A nanobody against a bacterial phosphoribosylanthranilate isomerase

The nanobody covers a patch of bacterial N-(5'-phosphoribosyl)anthranilate isomerase formed by two helices and the loops and strands beside them. One helix offers small hydrophobic side chains and arginines, while the other displays glutamates and a tyrosine and leads into a loop bearing an aspartate. All structures and changes in binding described here come from computation, and none has been measured.

Target sequence: MEPFIKVCGIQTVAEALGAIDAGANTLGFLIGLTHRAEDGISAATGKTIVEAVPDHIRTVLVTHLLDAAEIAEIARSVGVRAIQIHDDLPVVGVLELRRLLPDVELIKAIHVTGEDALQKAQEYEEYVDRLLLDSRTKDRLGGTGQTHDWNLSRKIVQTVSIPVILAGGLKPENVATAIGQVRPAGIDANSGLEQPDGTKDFDKIRAFARFGRQCRFPTT

Starting nanobody, numbered sequentially along the chain: EVQLVESGGGLVQAGGSLRLSCAASGFTGIIAPMTWYRQAPGKEREWVAAISRRGTAHYADSVKGRFTISRDNSKNTVYLQMNSLKPEDTAVYYCNVLGRPPGELAKNYWGQGTQVTVSS

Structure prediction before any mutation:
């Protein structure tokens, strides 16, 4: 199975193509967010970016919406290949998304803030294609650089039967250690791949992606 | 090849009961959630109930307290016990299974449906 190497918070075609050139195979777009999301984009901008990237690139709608029909409408409009459910859409909403969008990959973000994260991962693993382990941010978005408990993340990876993507505070300086401890099937980062001014740092992305190729998901 | 076979539908008077079953075959891996949907004439298909591999059940509000979903993992079979049936429960009931081949994305599999008719 090919490793999942995601760069989130993509805002322009130039950022998307640069991240791909640097070795990302998965791009995250923050669409349909509240006005407090600084790296959010419109559905129209998202569509422009998705149309510009190669067909083999996994394009991910990252959403906090709690209405499956609304999420599906946005996903169709943008033309994404995957949806990252980053808030508390209940299992019945996930089933509805699967019905409305049978060819779209579903990823459930699990906020690793306590032992209930394992219970939540076990609840959702049967309904989605992948889990993503992240922490909540001050802006209600993951990837702000805040590190979560890697011991609990390792326990989740060992317990669930679907691929798990590790996120939350990842950057080139810590990602090799995180991969070694957690043994995820993929990695995701946002702010840890930026220059001080908030623009994407393609050298950081390249280093991140190189480590990400060490990720494995055992086949049985 | 994966096959889903529903059975147990029929005609029943309001207040009566029916038990649906759906046997899944042709899977080589673990069958994840098994789900019942229904479609009344002129309506869109709607979710009714789902049960996880671990036995956790979820129900649509319209059927809570009247329907019970269960599964037998040794037989890859899901059941829907429908009590206190109402005319609005009249529909074709479809079994859905989310199958997960190793290393691949999950796939929806649908049965052919079984008719449930509740007379007033």
């Amino acid at each position: 199975m090919e490793p999942f190497i995601k760069v989130c918070g993509i805002q322009t075609v130039a950022e998307a193509l640069g991240a791909i050139d640097a070795g990302a195979n998965t791009l995250g777009f923050l669409i349909g967010l509240t006005h407090r999301a600084e790296d959010g984009i419109s559905a129209a901008t998202g569509k422009t970016i998705v149309e510009a990237v190669p067909d083999h690139i996994r394009t991910v709608l990252v959403t906090h919406l709690l209405d499956a029909a609304e999420i599906a409408e946005i996903a169709r409009s943008v033309g994404v290949r995957a949806i990252q459910i980053h808030d508390d859409l209940p299992v019945v909403g996930v089933l509805e998304l699967r019905r409305l969008l049978p060819d779209v990959e579903l990823i459930k973000a699990i906020h690793v803030t306590g032992e209930d994260a394992l219970q939540k991962a076990q609840e959702y693993e049967e309904y989605v294609d992948r889990l993503l382990l992240d922490s909540r941010t001050k802006d209600r978005l993951g990837g702000t650089g805040q590190t979560h408990d890697w011991n609990l993340s390792r326990k989740i990876v060992q317990t669930v039967s679907i691929p798990v993507i590790l996120a939350g505070g990842l950057k080139p300086e810590n990602v090799a250690t995180a991969i070694g401890q957690v043994r995820p099937a993929g990695i995701d980062a946002n702010s840890g791949l930026e220059q001080p001014d908030g623009t994407k740092d393609f050298d950081k992305i390249r280093a991140f992606a190189r480590f990400g190729r060490q990720c494995r998901f055992p086949t049985t | 090849e994966v096959q889903l076979v529903e059975s147990g539908g029929g005609l029943v008077q309001a207040g009566g009961s029916l038990r649906l079953s759906c046997a899944a075959s042709g899977f080589t891996g673990i069958i994840a959630p098994m789900t019942w949907y229904r479609q009344a004439p002129g309506k869109e298909r709607e979710w009714v109930a789902a049960i996880s591999r671990r036995g956790t059940a979820h129900y649509a509000d319209s059927v809570k307290g009247r329907f019970t979903i269960s599964r037998d993992n040794s037989k890859n079979t899901v059941y829907l016990q429908m009590n206190s049936l109402k005319p609005e429960d009249t529909a074709v009931y479809y079994c859905n299974v989310l199958g997960r081949p190793p290393g691949e994305l999950a796939k929806n599999y649908w049965g052919q449906g079984t008719q449930v008719t509740v007379s007033s």

Each round is compared with the parent, the best design so far. Substitutions always refer to the binder.

The first round makes L98R/N108D in CDR3. Binder L98 rests against target R98 and Y127, and binder N108 against target R98. The pair is predicted to strengthen binding and becomes the parent. The binder's new arginine forms a salt bridge with target D129, while its D108 only grazes target P102. The bridge may outweigh the cost of approaching the like-charged target R98, though the two substitutions cannot be judged separately.

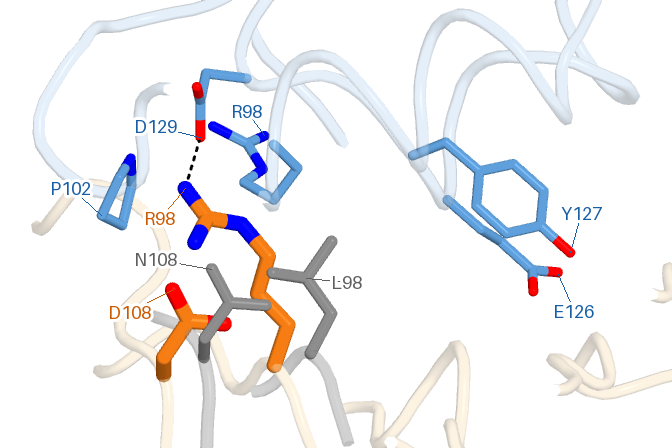
L98R/N108D near target R98, P102, Y127 and D129, with old side chains in gray, new ones in orange and target residues in blue. Throughout, dashed lines are the polar contacts of just the one model drawn; the text follows the consensus of the predictions, so the two can differ.

Round two tries P33I/D108P. In CDR1, binder P33 lies against target E126 and Y127, whereas binder D108 has only its slight contact with target P102. The variant underperforms in silico by a wide margin. The isoleucine keeps only target Y127, and framework residues E44 and R45 lose their bonds to target R99. A bulkier residue at 33 or a constrained backbone at 108 could disturb how the binder sits.

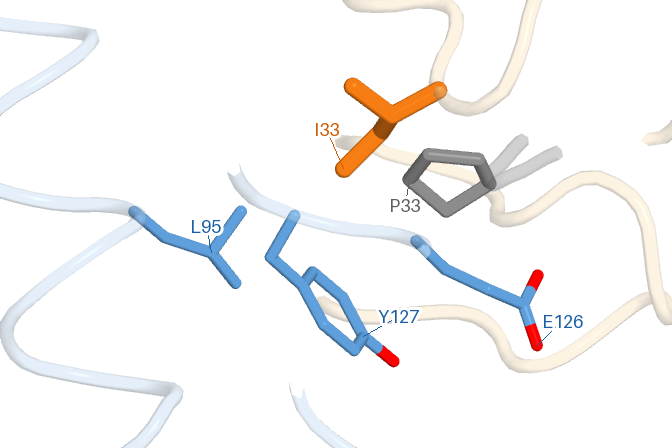
P33I beside target L95, E126 and Y127.

In A32P/G99H, the CDR1 alanine brushes target E126 and the CDR3 glycine has no lasting partner. This design is predicted to bind far more weakly. Neither new residue settles on the target, and binder P33 loses target Y127. Adjacent prolines, or the loss of a flexible glycine, may distort the loops.

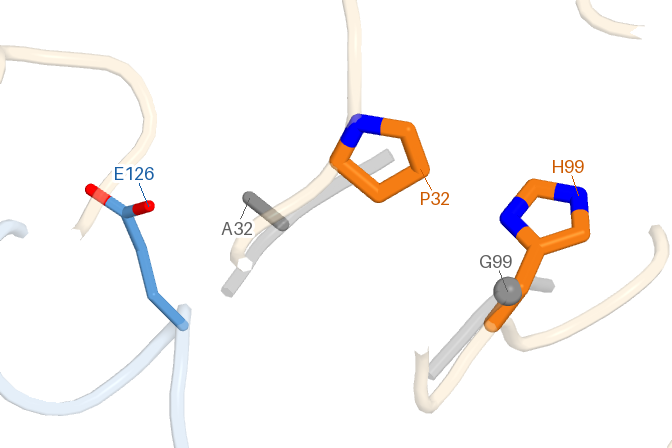
A32P/G99H with target E126.

Round four makes Y59V, at a CDR2 tyrosine that just reaches target V92. The substitution is computed to be unfavorable. Valine makes no persistent contact, but so small a loss hardly explains the result; the aromatic ring may help support the binder's own structure.

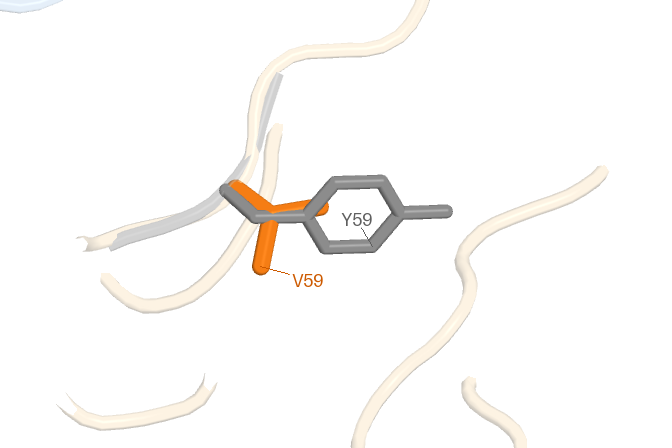
Y59V, with no target residue close enough to be drawn.

S52N/H58W also alters CDR2, where S52 skims target E126 and Y127 and H58 covers target V91 and V92. The pair is predicted to weaken binding severely. No reliable model of the complex emerges, so crowding by the larger side chains is only a conjecture.

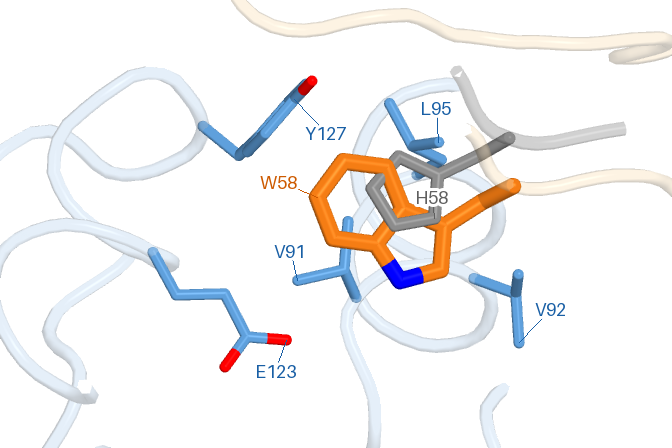
H58W near target V91, V92, L95, E123 and Y127.

Round six combines H58L/D108R, replacing the histidine over target V91 and V92 and the aspartate near target P102. It is computed to be strongly unfavorable. The leucine holds only target V91. Binder R108 bridges to target D129 and approaches target R98, while the binder's own R98 loses both contacts. The two binder arginines appear to compete for one acidic partner.

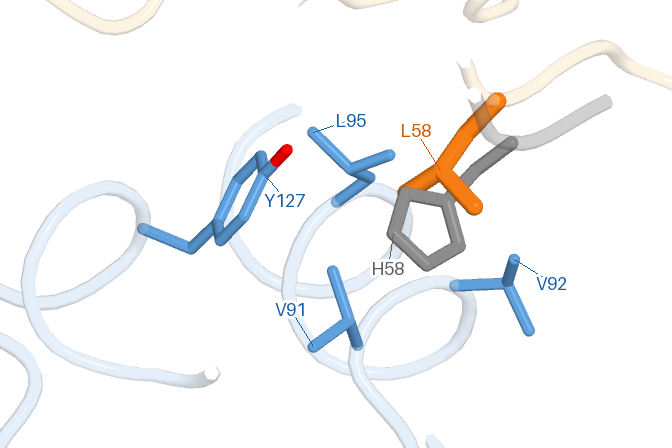
H58L with target V91, V92, L95 and Y127.

H58L/R98E replaces the same histidine along with the arginine that bridges to target D129. The variant greatly underperforms in silico, and its placement on the target is uncertain. Glutamate might suit target R98 but would be expected to repel target D129, and the leucine may contribute to the loss.

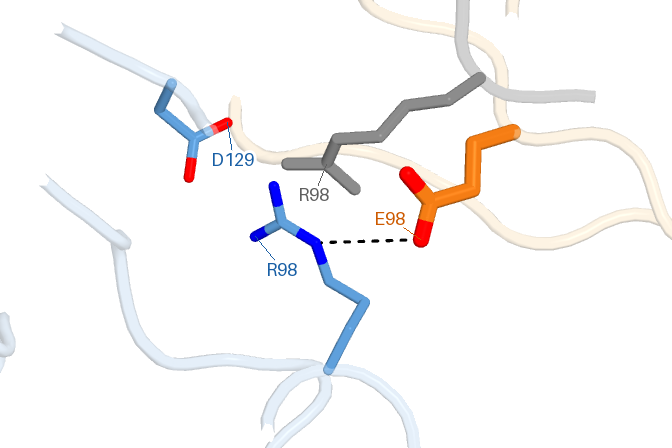
R98E beside target R98 and D129.

Round eight brings A50V/A106K. In CDR2, A50 sits against target L95; in CDR3, A106 lightly meets target D129. Binding is predicted to weaken sharply. The valine adds target Y127, but binder H58 loses target V92, and the lysine forms no salt bridge. Extra bulk at 50 may lift the neighboring histidine, although the lysine could also be responsible.

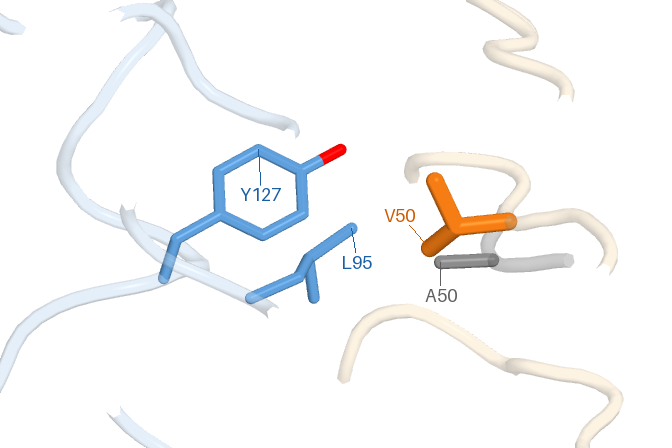
A50V against target L95 and Y127.

S52Y/R100I changes the serine near target E126 and Y127 and a CDR3 arginine that hydrogen-bonds to the backbone of target D129 and leans on target P163. The design is predicted to bind much more weakly. No dependable structure is obtained. Isoleucine cannot donate the side-chain hydrogen bond, and tyrosine may not fit in the serine's space.

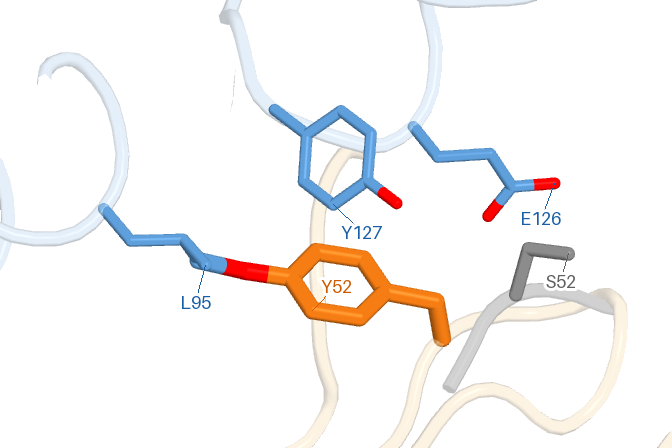
S52Y near target L95, E126 and Y127.

Round ten makes Y59W, at the tyrosine on the fringe of target V92. Predicted binding is essentially unchanged, and the parent stays. Tryptophan keeps the same faint contact. Taken with the valine result, this suggests that a large aromatic side chain suits the position.

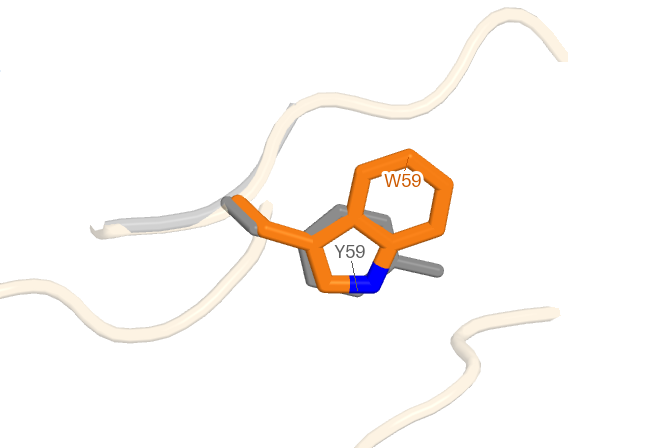
Y59W, with no target residue within drawing range.

S52D/R98F replaces the serine beside target E126 and the arginine paired with target D129. The combination is computed to be highly unfavorable. The aspartate presses against the like-charged target E126, while the phenylalanine contacts target R98 and Y127 but has no salt bridge. The binder shifts, plausibly because repulsion has been added and attraction removed.

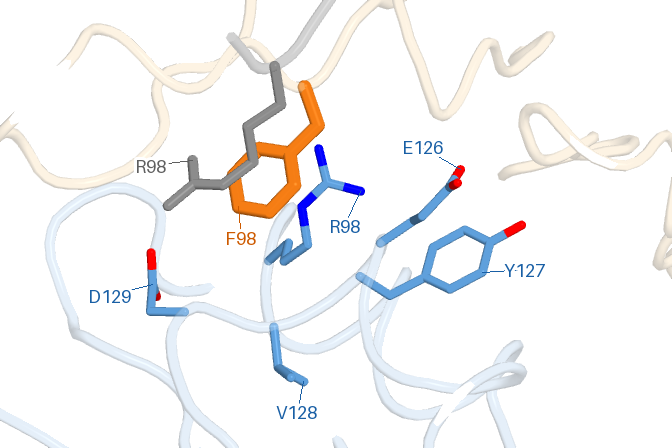
R98F among target R98, E126, Y127, V128 and D129.

Round twelve tests G103M, where CDR3 passes lightly by target M1 and T219. The substitution is computed to be neutral and is not retained. Methionine finds no stable partner, so it probably neither helps nor obstructs.

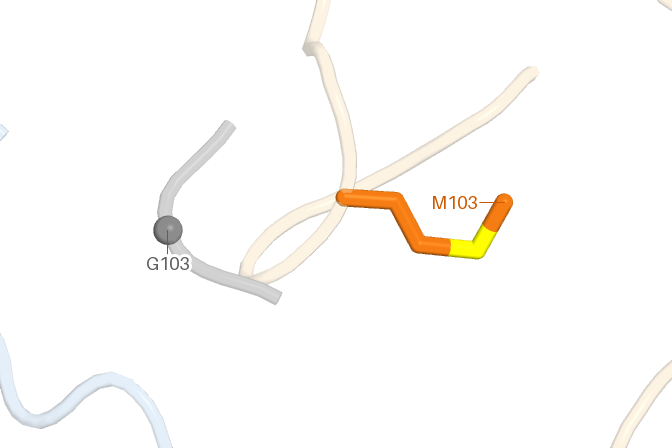
G103M, with the old binder laid onto the new pose and no target residue close enough to be drawn.

H58L/G103M changes that glycine together with the histidine over target V91 and V92. The variant falls far below the parent in silico. The leucine touches target V91 and Y127 but lets go of V92, and the methionine remains peripheral. Since G103M alone is neutral, H58L is the likely cause: the flat histidine ring may fit this site better than a branched side chain.

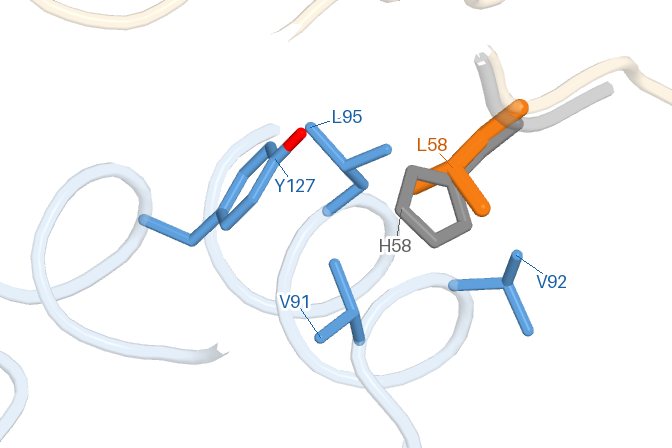
H58L beside target V91, V92, L95 and Y127.

Round fourteen makes A32F, at the CDR1 alanine that brushes target E126. It outperforms the parent in silico and is carried forward. The ring spreads across target E125, E126, S161 and I162, and binder R100 gains a hydrogen bond to the backbone of target S161 and a contact with target F217. Phenylalanine appears to fill a space between helix and loop that alanine leaves open.

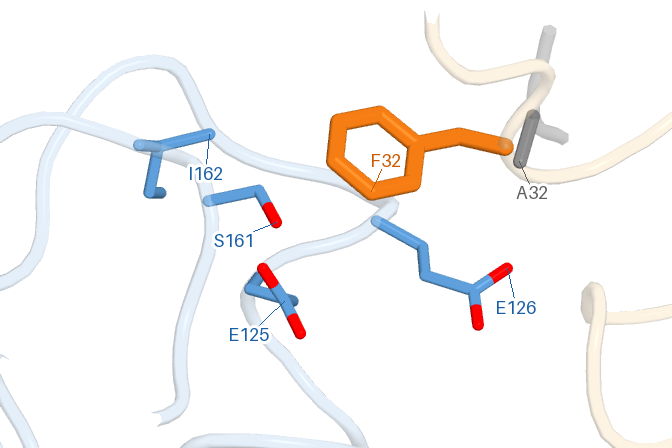
A32F with target E125, E126, S161 and I162.

F32I/R98W replaces that ring and the arginine bridging to target D129. The pair is predicted to weaken binding greatly. Isoleucine reaches only target E126, and binder R100 loses target S161. Tryptophan lies along target R98, E126, Y127 and V128, but this broad contact apparently cannot offset the missing ring and salt bridge.

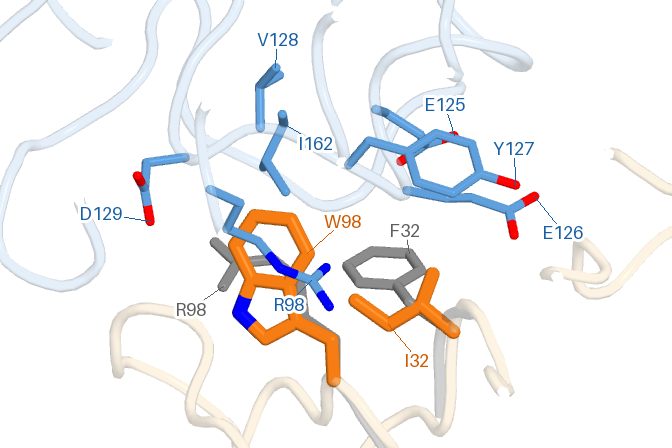
F32I/R98W near target R98, E125, E126, Y127, D129 and I162.

Round sixteen, F32I/R98T, again replaces the ring between target E126 and I162 and the partner of target D129. The result is computed to be very unfavorable. Isoleucine again keeps only target E126, and threonine scarcely meets target R99. The binder moves and its framework bonds to target R99 disappear, suggesting that these shorter side chains fail to hold it in place.

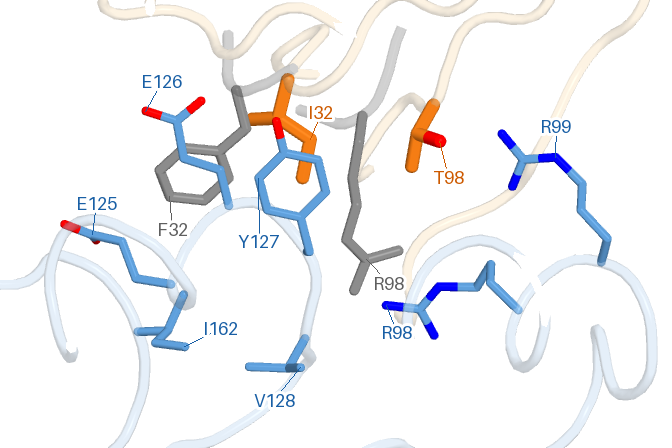
F32I/R98T near target R98, R99, E126, Y127 and I162.

P33A/R53K changes the proline against target E126 and Y127 and a CDR2 arginine whose backbone hydrogen-bonds to target E126. The design is predicted to bind more tightly and becomes the parent. Alanine keeps target Y127 and adds a backbone hydrogen bond to target E126, while lysine preserves the existing bond and rests against the same glutamate. Binder R100 gains hydrogen bonds to the backbone of target P218 and T220. Replacing proline frees a backbone NH, which may help, although isoleucine would too and was part of an unfavorable pair. Small size or the accompanying lysine may therefore matter.

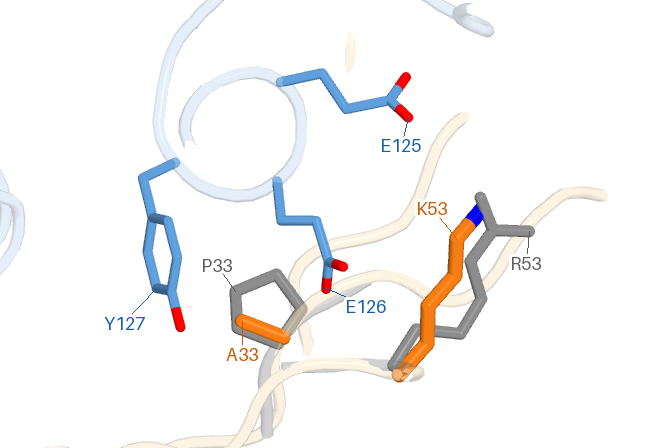
P33A/R53K beside target E125, E126 and Y127.

Round eighteen makes F32Y/R98K. The phenylalanine spans target E125, E126, S161 and I162, and the arginine contacts target R98 and Y127 while bridging to D129. The variant underperforms heavily in silico. Tyrosine hydrogen-bonds to target S161 but loses E125 and I162, and binder R100 loses its bonds to target S161 and P218. Lysine turns to the backbone of target E125 and V128, abandoning D129. Even conservative substitutions seem unable to preserve this arrangement, though their shares in the loss are unknown.

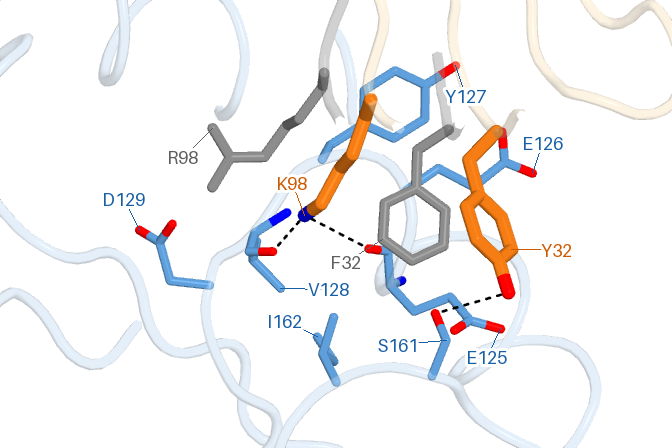
F32Y/R98K among target E125, E126, V128, D129, S161 and I162.

The best design carries A32F/P33A/R53K/L98R/N108D and is predicted to bind far more tightly than the starting nanobody. In its confidently modelled interface, binder D108 also forms a salt bridge with target R98.

Final sequence: EVQLVESGGGLVQAGGSLRLSCAASGFTGIIFAMTWYRQAPGKEREWVAAISKRGTAHYADSVKGRFTISRDNSKNTVYLQMNSLKPEDTAVYYCNVRGRPPGELAKDYWGQGTQVTVSS

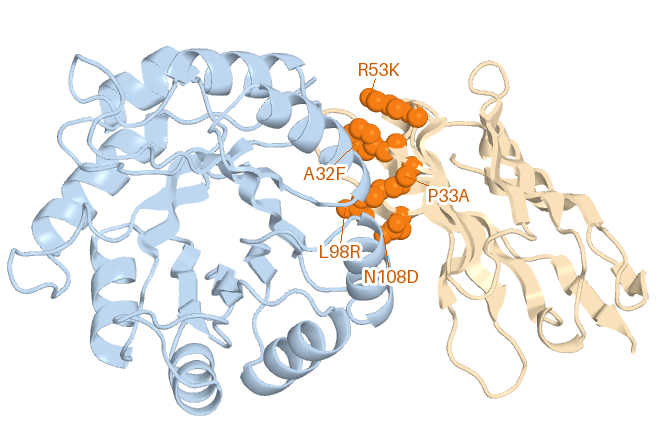
The final complex, with the target in pale blue, the binder in pale orange and side chains that differ from the start as orange spheres.

The predictions favor a binder that meets the acidic side of this patch with phenylalanine at 32, backbone hydrogen bonds from A33 and K53 to target E126, and arginine at 98 to reach target D129. Binder R100 ties CDR3 to the backbone of the target's loops. On the other side, binder H58, A50 and W47 cover target V91, V92 and L95, with an aromatic residue preferred at 59, while binder D108 and E44 pair with target R98 and R99.

The predictions disfavor leucine at 58 and valine at 59. On the weaker evidence of paired substitutions, they also discourage added bulk at 33, 50 and 52, an acid beside target E126, proline or a competing arginine at 108, and replacement of binder F32, R98 or R100.